# A minibinder against a bacterial CBS domain protein

The starting design is a 77-residue minibinder with an acidic N-terminal loop followed by two helices. Its target is a CBS domain-containing protein from Gammaproteobacteria. Every structure and binding outcome here comes from computation, not measurement.

Target sequence: MKHLQLFRANNANHLARPVAMGALSTRDSALEVFTDFHTSPALIVNASLSALQAESMMKTAHVRLKIVVDKGERVVGVVSLDDLSNQEVIKRISQGFDRSELKVADFMRPLSALKAFSWSELQDASIQDVIDSLEHSGQQHCLVVDRKEQEIRGIISASDIARKLKLPIDIHSESNFARISHVIYQQINPQRSLVNSA

Starting binder sequence: DDDDYPDQPPPGDNGGFTIEEQIERYLKSIKAAIKELKRLQNAPDAGSPKTIRKIEDTKLKIKQLTRELIQFIRYNQ

The binder's loop runs along target residues 62 to 65 and reaches toward Ser157, Ser159 and Asp160. Its first helix lies against the target's Lys59, Thr60 and Ala61. Its second crosses the target's Pro41, Leu43, Leu49 and Met57, forming salt bridges with Lys66, Glu73, Asp98 and Glu101. Each mutant is made from, and compared with, the best design so far.

## 1. Methionine at position 17

The first mutant has methionine in place of Phe17, a binder loop residue resting against the target's His62. The predicted interaction with the target suffers badly. No reliable bound arrangement emerges, so the cause is uncertain; a flexible, unbranched chain may support the histidine poorly.

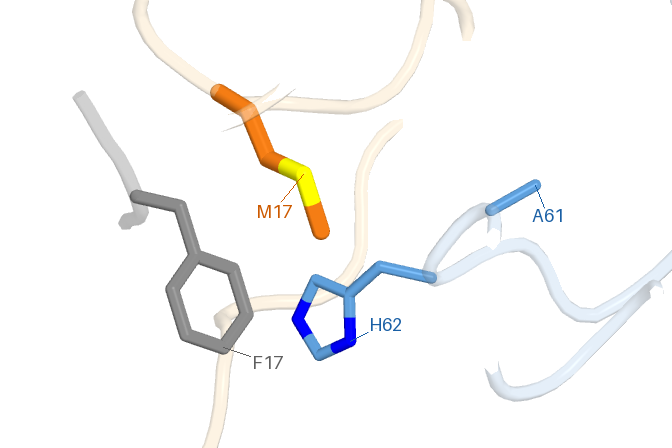
Methionine in place of Phe17, overlaid on the earlier pose near target Ala61 and His62, with the old side chain gray, the new one orange and target residues blue. Dashes in these pictures mark polar contacts in a single prediction; the text goes by what most predictions agree on, which may be fewer bonds.

## 2. Methionine at 22 and lysine at 68

Methionine in place of Gln22 comes with lysine in place of Glu68. The glutamine hydrogen-bonds to the backbone of target Thr60, while the glutamate contacts target Leu43 and pairs with Lys66. For binding, the combination is predicted to be very harmful. The model cannot place the binder with confidence. Losing a hydrogen bond and turning a salt bridge into repulsion could both contribute, but their effects cannot be separated.

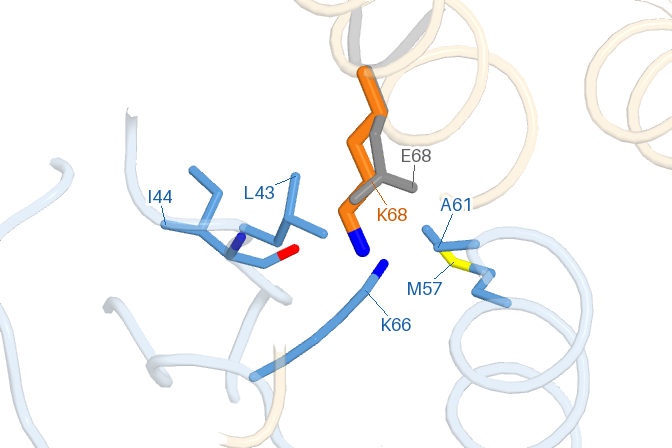
Lysine in place of Glu68, overlaid on the earlier pose near target Leu43, Met57 and Lys66.

## 3. Aspartate at position 6

This mutant has aspartate in place of Pro6, whose backbone hydrogen-bonds to that of target Arg64. The edit appears to compromise predicted binding severely, and no dependable pose results. Proline may hold the loop in shape, whereas aspartate frees the backbone and adds charge to an already acidic stretch.

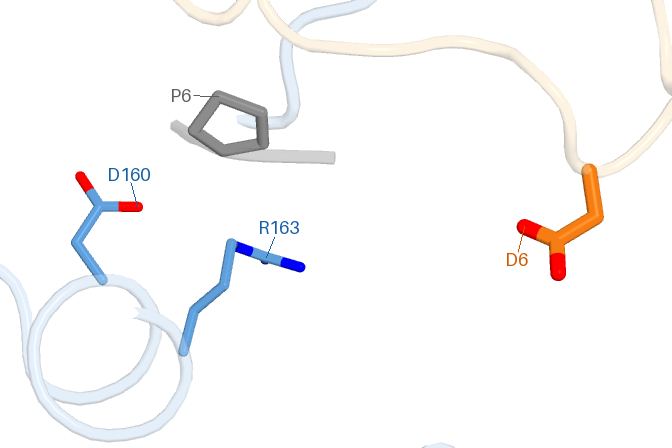
Aspartate in place of Pro6, overlaid on the earlier pose near target Asp160 and Arg163.

## 4. Glycine at position 68

Glycine in place of Glu68 removes the side chain that meets the target's Leu43 and Lys66. With this edit, the modelled association seems to deteriorate sharply. The binder's placement becomes uncertain. Both substitutions tried here remove the acid, suggesting that the salt bridge matters, although glycine may also weaken the helix.

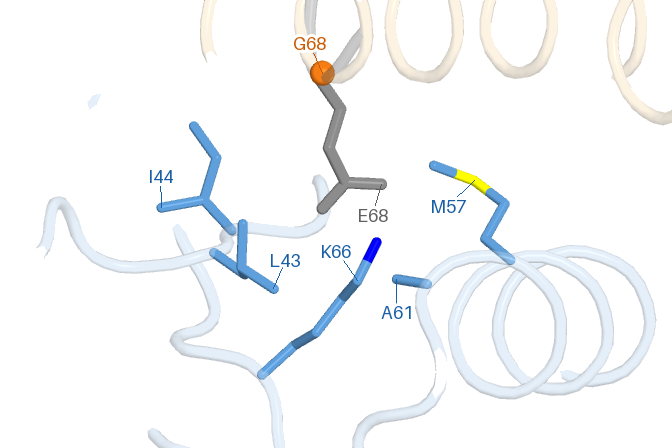
Glycine in place of Glu68, overlaid on the earlier pose near target Leu43 and Lys66.

## 5. Histidine at position 5

Here the binder has histidine in place of Tyr5. The tyrosine lies against the target's His62, Val63, Arg64 and Leu81, and its backbone hydrogen-bonds to Arg163. In predicted binding, the mutant is far inferior to the best design so far. It has no trustworthy pose, perhaps because a smaller, more polar ring covers too little of this broad patch.

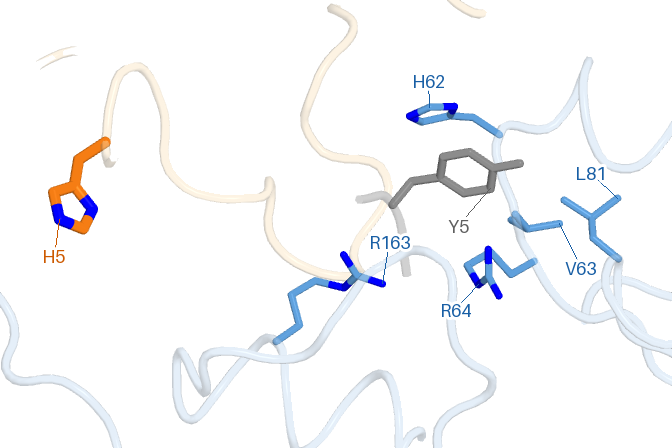
Histidine in place of Tyr5, overlaid on the earlier pose near target His62, Val63, Arg64 and Leu81.

## 6. Histidine at position 17

Histidine in place of Phe17 offers the target's His62 a different ring. The computed interaction suffers greatly, and the complex is left poorly defined. Aromaticity alone seems insufficient, and histidine may be too polar for this contact.

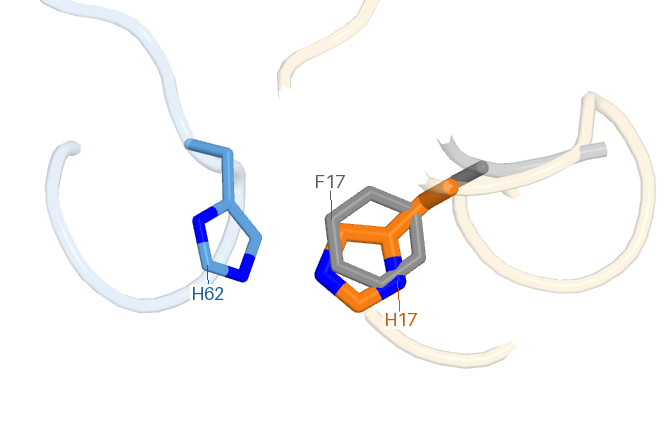
Histidine in place of Phe17, beside target His62.

## 7. Tryptophan at position 5

Tryptophan in place of Tyr5 enlarges the ring facing the target's His62, Val63, Arg64 and Leu81. For predicted binding, the edit is beneficial, and it is carried forward. The indole lies against target Lys59, His62, Arg64 and Leu81, and the residue hydrogen-bonds to His62. Elsewhere, binder Gln64 gains contact with target Val45, while binder Asp2 leaves His62. A wider ring probably covers the patch better, including the nonpolar stems of its basic residues.

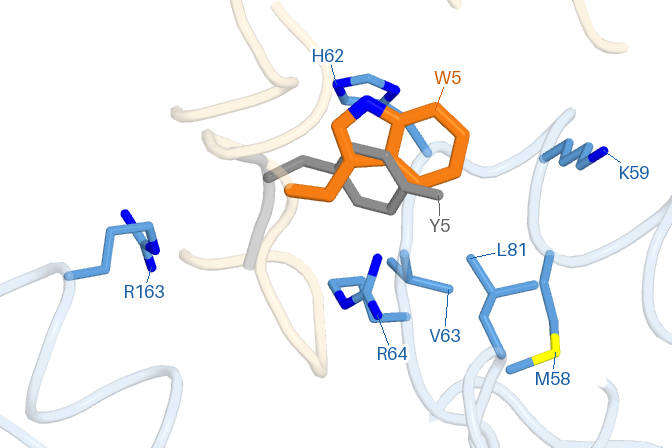
Tryptophan in place of Tyr5, with target Lys59, His62, Arg64 and Leu81.

## 8. Alanine at position 9

This mutant has alanine in place of Pro9, which touches the target's Leu43 and Val63 and hydrogen-bonds through its backbone to Ser40. The edit appears to boost predicted binding and is kept. Alanine retains the hydrogen bond but gives up the nonpolar contacts, so contacts do not explain the gain. The loop may settle more easily without the proline ring.

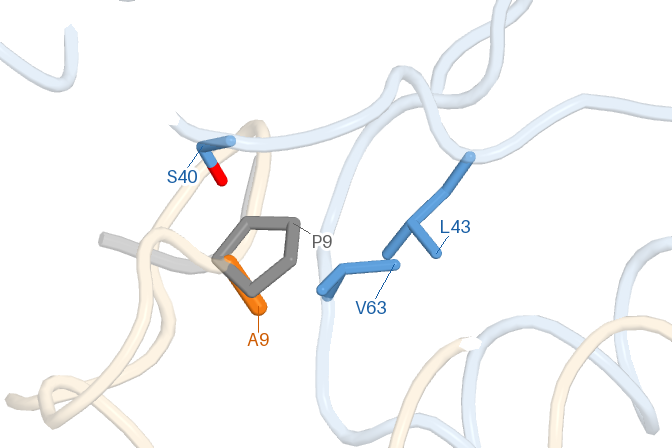
Alanine in place of Pro9, with target Ser40, Leu43 and Val63.

## 9. Alanine at position 64

Alanine in place of the binder's Gln64 shortens a helix side chain that touches target Val45, Asn46 and Met57 and hydrogen-bonds to the Asn46 backbone. The modelled association seems to hold, and the edit is not adopted. Alanine keeps only the Met57 contact, while binder Asp2 picks up target Arg64 and Leu81. The glutamine's bond may be worth little, or its loss may be offset.

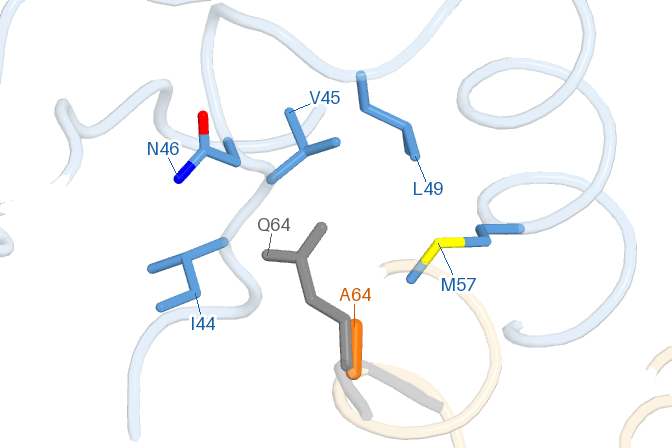
Alanine in place of Gln64, with target Val45, Asn46 and Met57.

## 10. Glutamate at position 7

Glutamate in place of Asp7 lengthens an acid that hydrogen-bonds to the target's His141, Ser157 and Ser159, despite the nearby negative charge of Asp160. The aspartate's backbone also binds target Leu65 and Asp160. This mutant is predicted to bind far less well than the best design so far. Glutamate makes no lasting target contact. Its extra methylene probably carries the carboxylate beyond the spot where these hydrogen bonds converge.

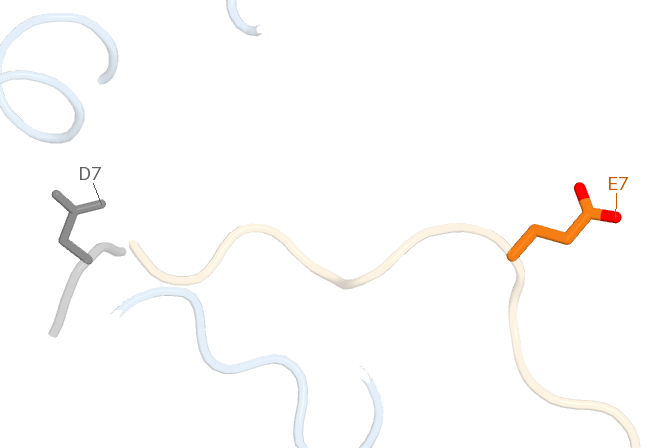
Glutamate in place of Asp7, with the earlier binder overlaid on the new pose and no target residue near enough to draw.

## 11. Tyrosine at position 5

Tyrosine in place of Trp5 restores the original ring where the indole contacts target Lys59, His62, Val63, Arg64 and Leu81. The predicted interaction suffers heavily. Tyrosine makes only a backbone hydrogen bond to target Arg64, and the binder loses links to target Ser40, Thr60 and Glu101. The larger ring seems to help position the whole binder, at least with Ala9 present.

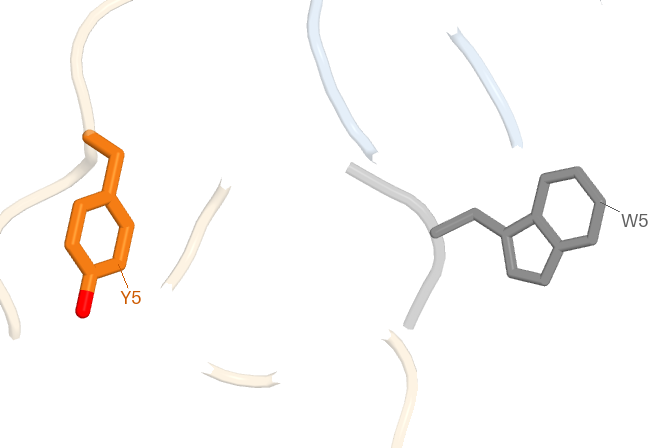
Tyrosine in place of Trp5, with the earlier binder overlaid on the new pose and no target residue near enough to draw.

## 12. Valine at 2 and lysine at 34

The edits are valine in place of Asp2, in the loop, and lysine in place of Ile34, in the first helix. Neither original residue contacts the target consistently. For binding, the pair is computed to be beneficial, and both are carried forward. Valine only grazes target Arg64 and Leu81, and lysine has no persistent target partner. These contacts hardly explain the gain, and neither edit can be credited alone.

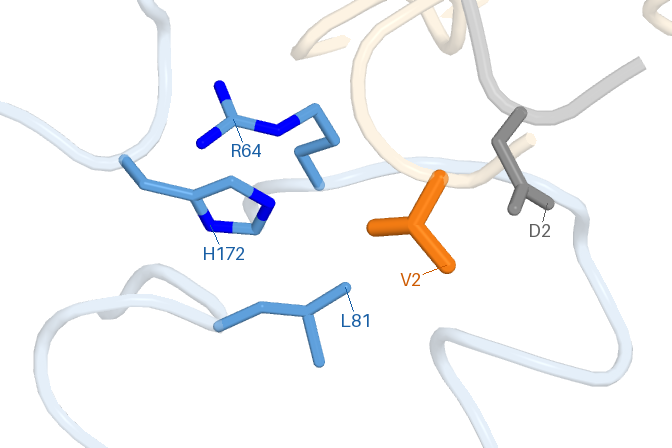
Valine in place of Asp2, with target Arg64, Leu81 and His172.

## 13. Leucine at position 17

Leucine in place of Phe17 sets a branched aliphatic group where the ring meets target His62. The edit appears neutral for predicted binding and is not kept. Leucine preserves that contact; the binder gains contacts with target Thr39 and Ala61, and its Asp57 shifts from target Ser50 to Leu49. A compact hydrophobic group may suffice, though methionine and histidine were tried in an earlier design that could be less tolerant.

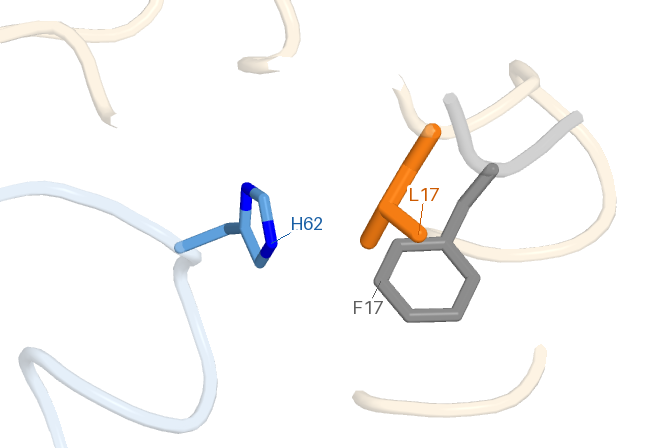
Leucine in place of Phe17, beside target His62.

## 14. Methionine at position 11

This mutant has methionine in place of Pro11, a loop residue touching target Ser40. The computed association seems to hold, and proline stays. Methionine hydrogen-bonds to Ser40 through its backbone, and binder Gln71 gains a bond to the backbone of target Ala42. Side-chain identity seems to count for little here.

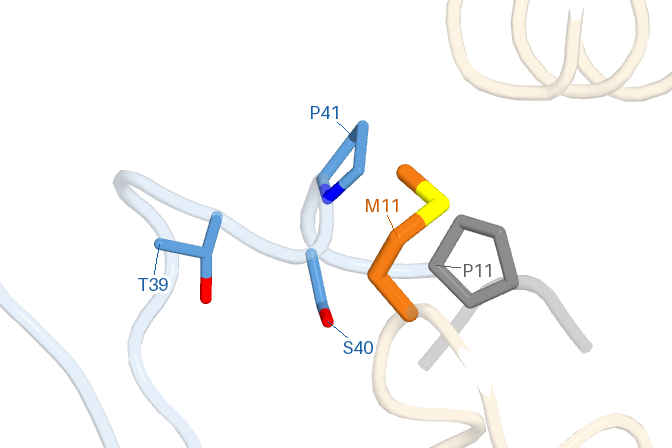
Methionine in place of Pro11, with target Thr39, Ser40 and Pro41.

## 15. Tyrosine at 5 and glutamate at 7

Tyrosine in place of Trp5 is combined with glutamate in place of Asp7. The tryptophan covers the patch around target His62, while the aspartate binds target His141, Ser157 and Ser159 and now forms a salt bridge with Arg64. The mutant is expected to bind far worse than the best design so far. No credible pose is found, consistent with the earlier effect of each edit alone.

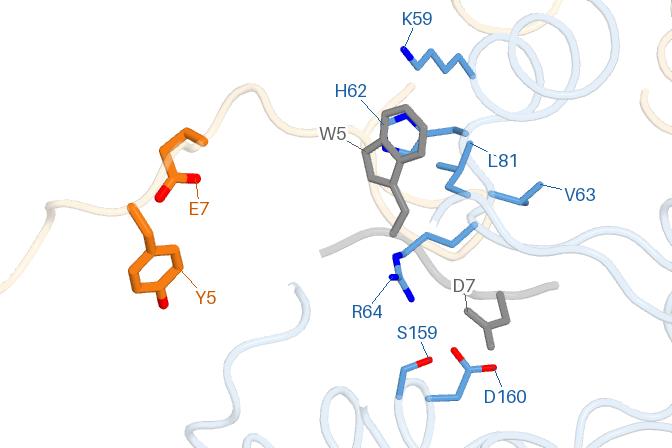
Tyrosine in place of Trp5 and glutamate in place of Asp7, overlaid on the earlier pose near target His62, Arg64, Ser159 and Asp160.

## 16. Glutamine at position 7

Glutamine in place of Asp7 presents a longer, neutral side chain to the target's Arg64, His141, Ser157 and Ser159. The modelled interaction suffers severely. Glutamine instead touches target His62 and the Arg64 backbone, and binder Asp3 and Gln8 lose contacts. Since glutamate also fares badly, aspartate's short reach seems important; relieving repulsion from target Asp160 does not compensate.

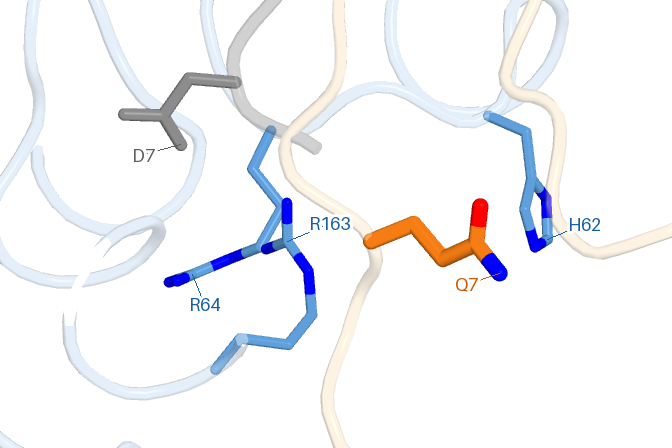
Glutamine in place of Asp7, with the earlier binder overlaid on the new pose near target His62, Arg64 and Arg163.

## 17. Glutamate at 3 and phenylalanine at 26

Glutamate in place of Asp3 accompanies phenylalanine in place of Tyr26. The aspartate touches target Ile171 and hydrogen-bonds to His172, and the tyrosine rests on target Thr60 and Ala61. For binding, the pair is predicted to be harmful. Phenylalanine keeps the tyrosine's contacts and binder Arg25 gains target His62, but glutamate loses His172. That loss is a plausible cause, although neither edit is tested alone.

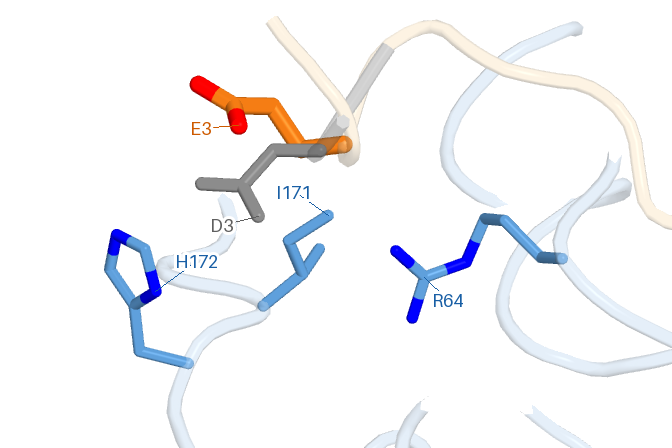
Glutamate in place of Asp3, with target Arg64, Ile171 and His172.

## 18. Leucine at position 71

Leucine in place of Gln71 changes a helix residue lying against target Pro41. The edit appears neutral in the prediction and is not retained. Leucine keeps the contact, while binder Asp3 pairs with target Arg64 and binder Arg67 touches target Ile44. The proline seems to accept either a polar or a nonpolar neighbor of this size.

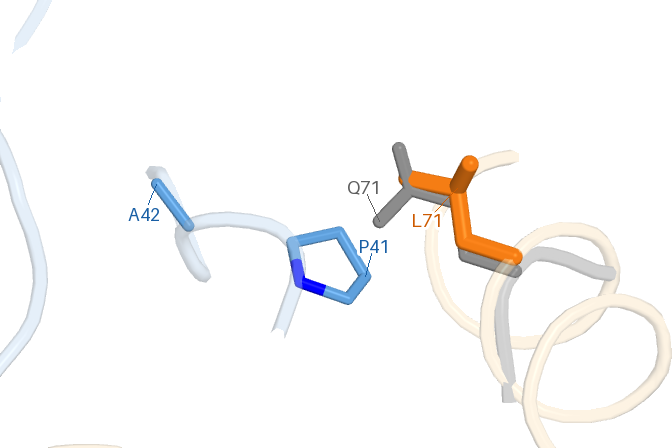
Leucine in place of Gln71, with target Pro41 and Ala42.

## What the target asks of a binder

The best design overall is mutant 12, carrying Val2, Trp5, Ala9 and Lys34. It is predicted to bind far better than the starting design, with a confidently modelled interface.

Final binder sequence: DVDDWPDQAPPGDNGGFTIEEQIERYLKSIKAAKKELKRLQNAPDAGSPKTIRKIEDTKLKIKQLTRELIQFIRYNQ

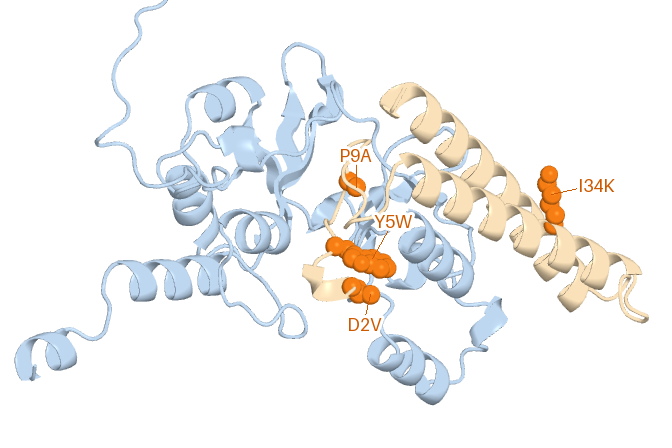
The final complex, with the target pale blue, the binder pale orange and side chains that differ from the start as orange spheres.

The predictions favor a closely fitted loop. Binder position 5 prefers tryptophan, spread across the target's Lys59, His62, Val63, Arg64 and Leu81. Position 7 calls for aspartate, whose short side chain meets target His141, Ser157 and Ser159. Proline is preferred to aspartate at 6, alanine to proline at 9, and phenylalanine or leucine suits 17, against target His62. Val2 and Lys34 are supported only as a pair.

On the second helix, the predictions favor keeping Glu68 opposite target Lys66. Binder positions 11, 64 and 71 tolerate the substitutions tried, without gain. The edits to avoid are smaller rings at 5, longer side chains at 7, methionine or histidine at 17, loss of the acid at 68, and glutamate at 3 combined with phenylalanine at 26.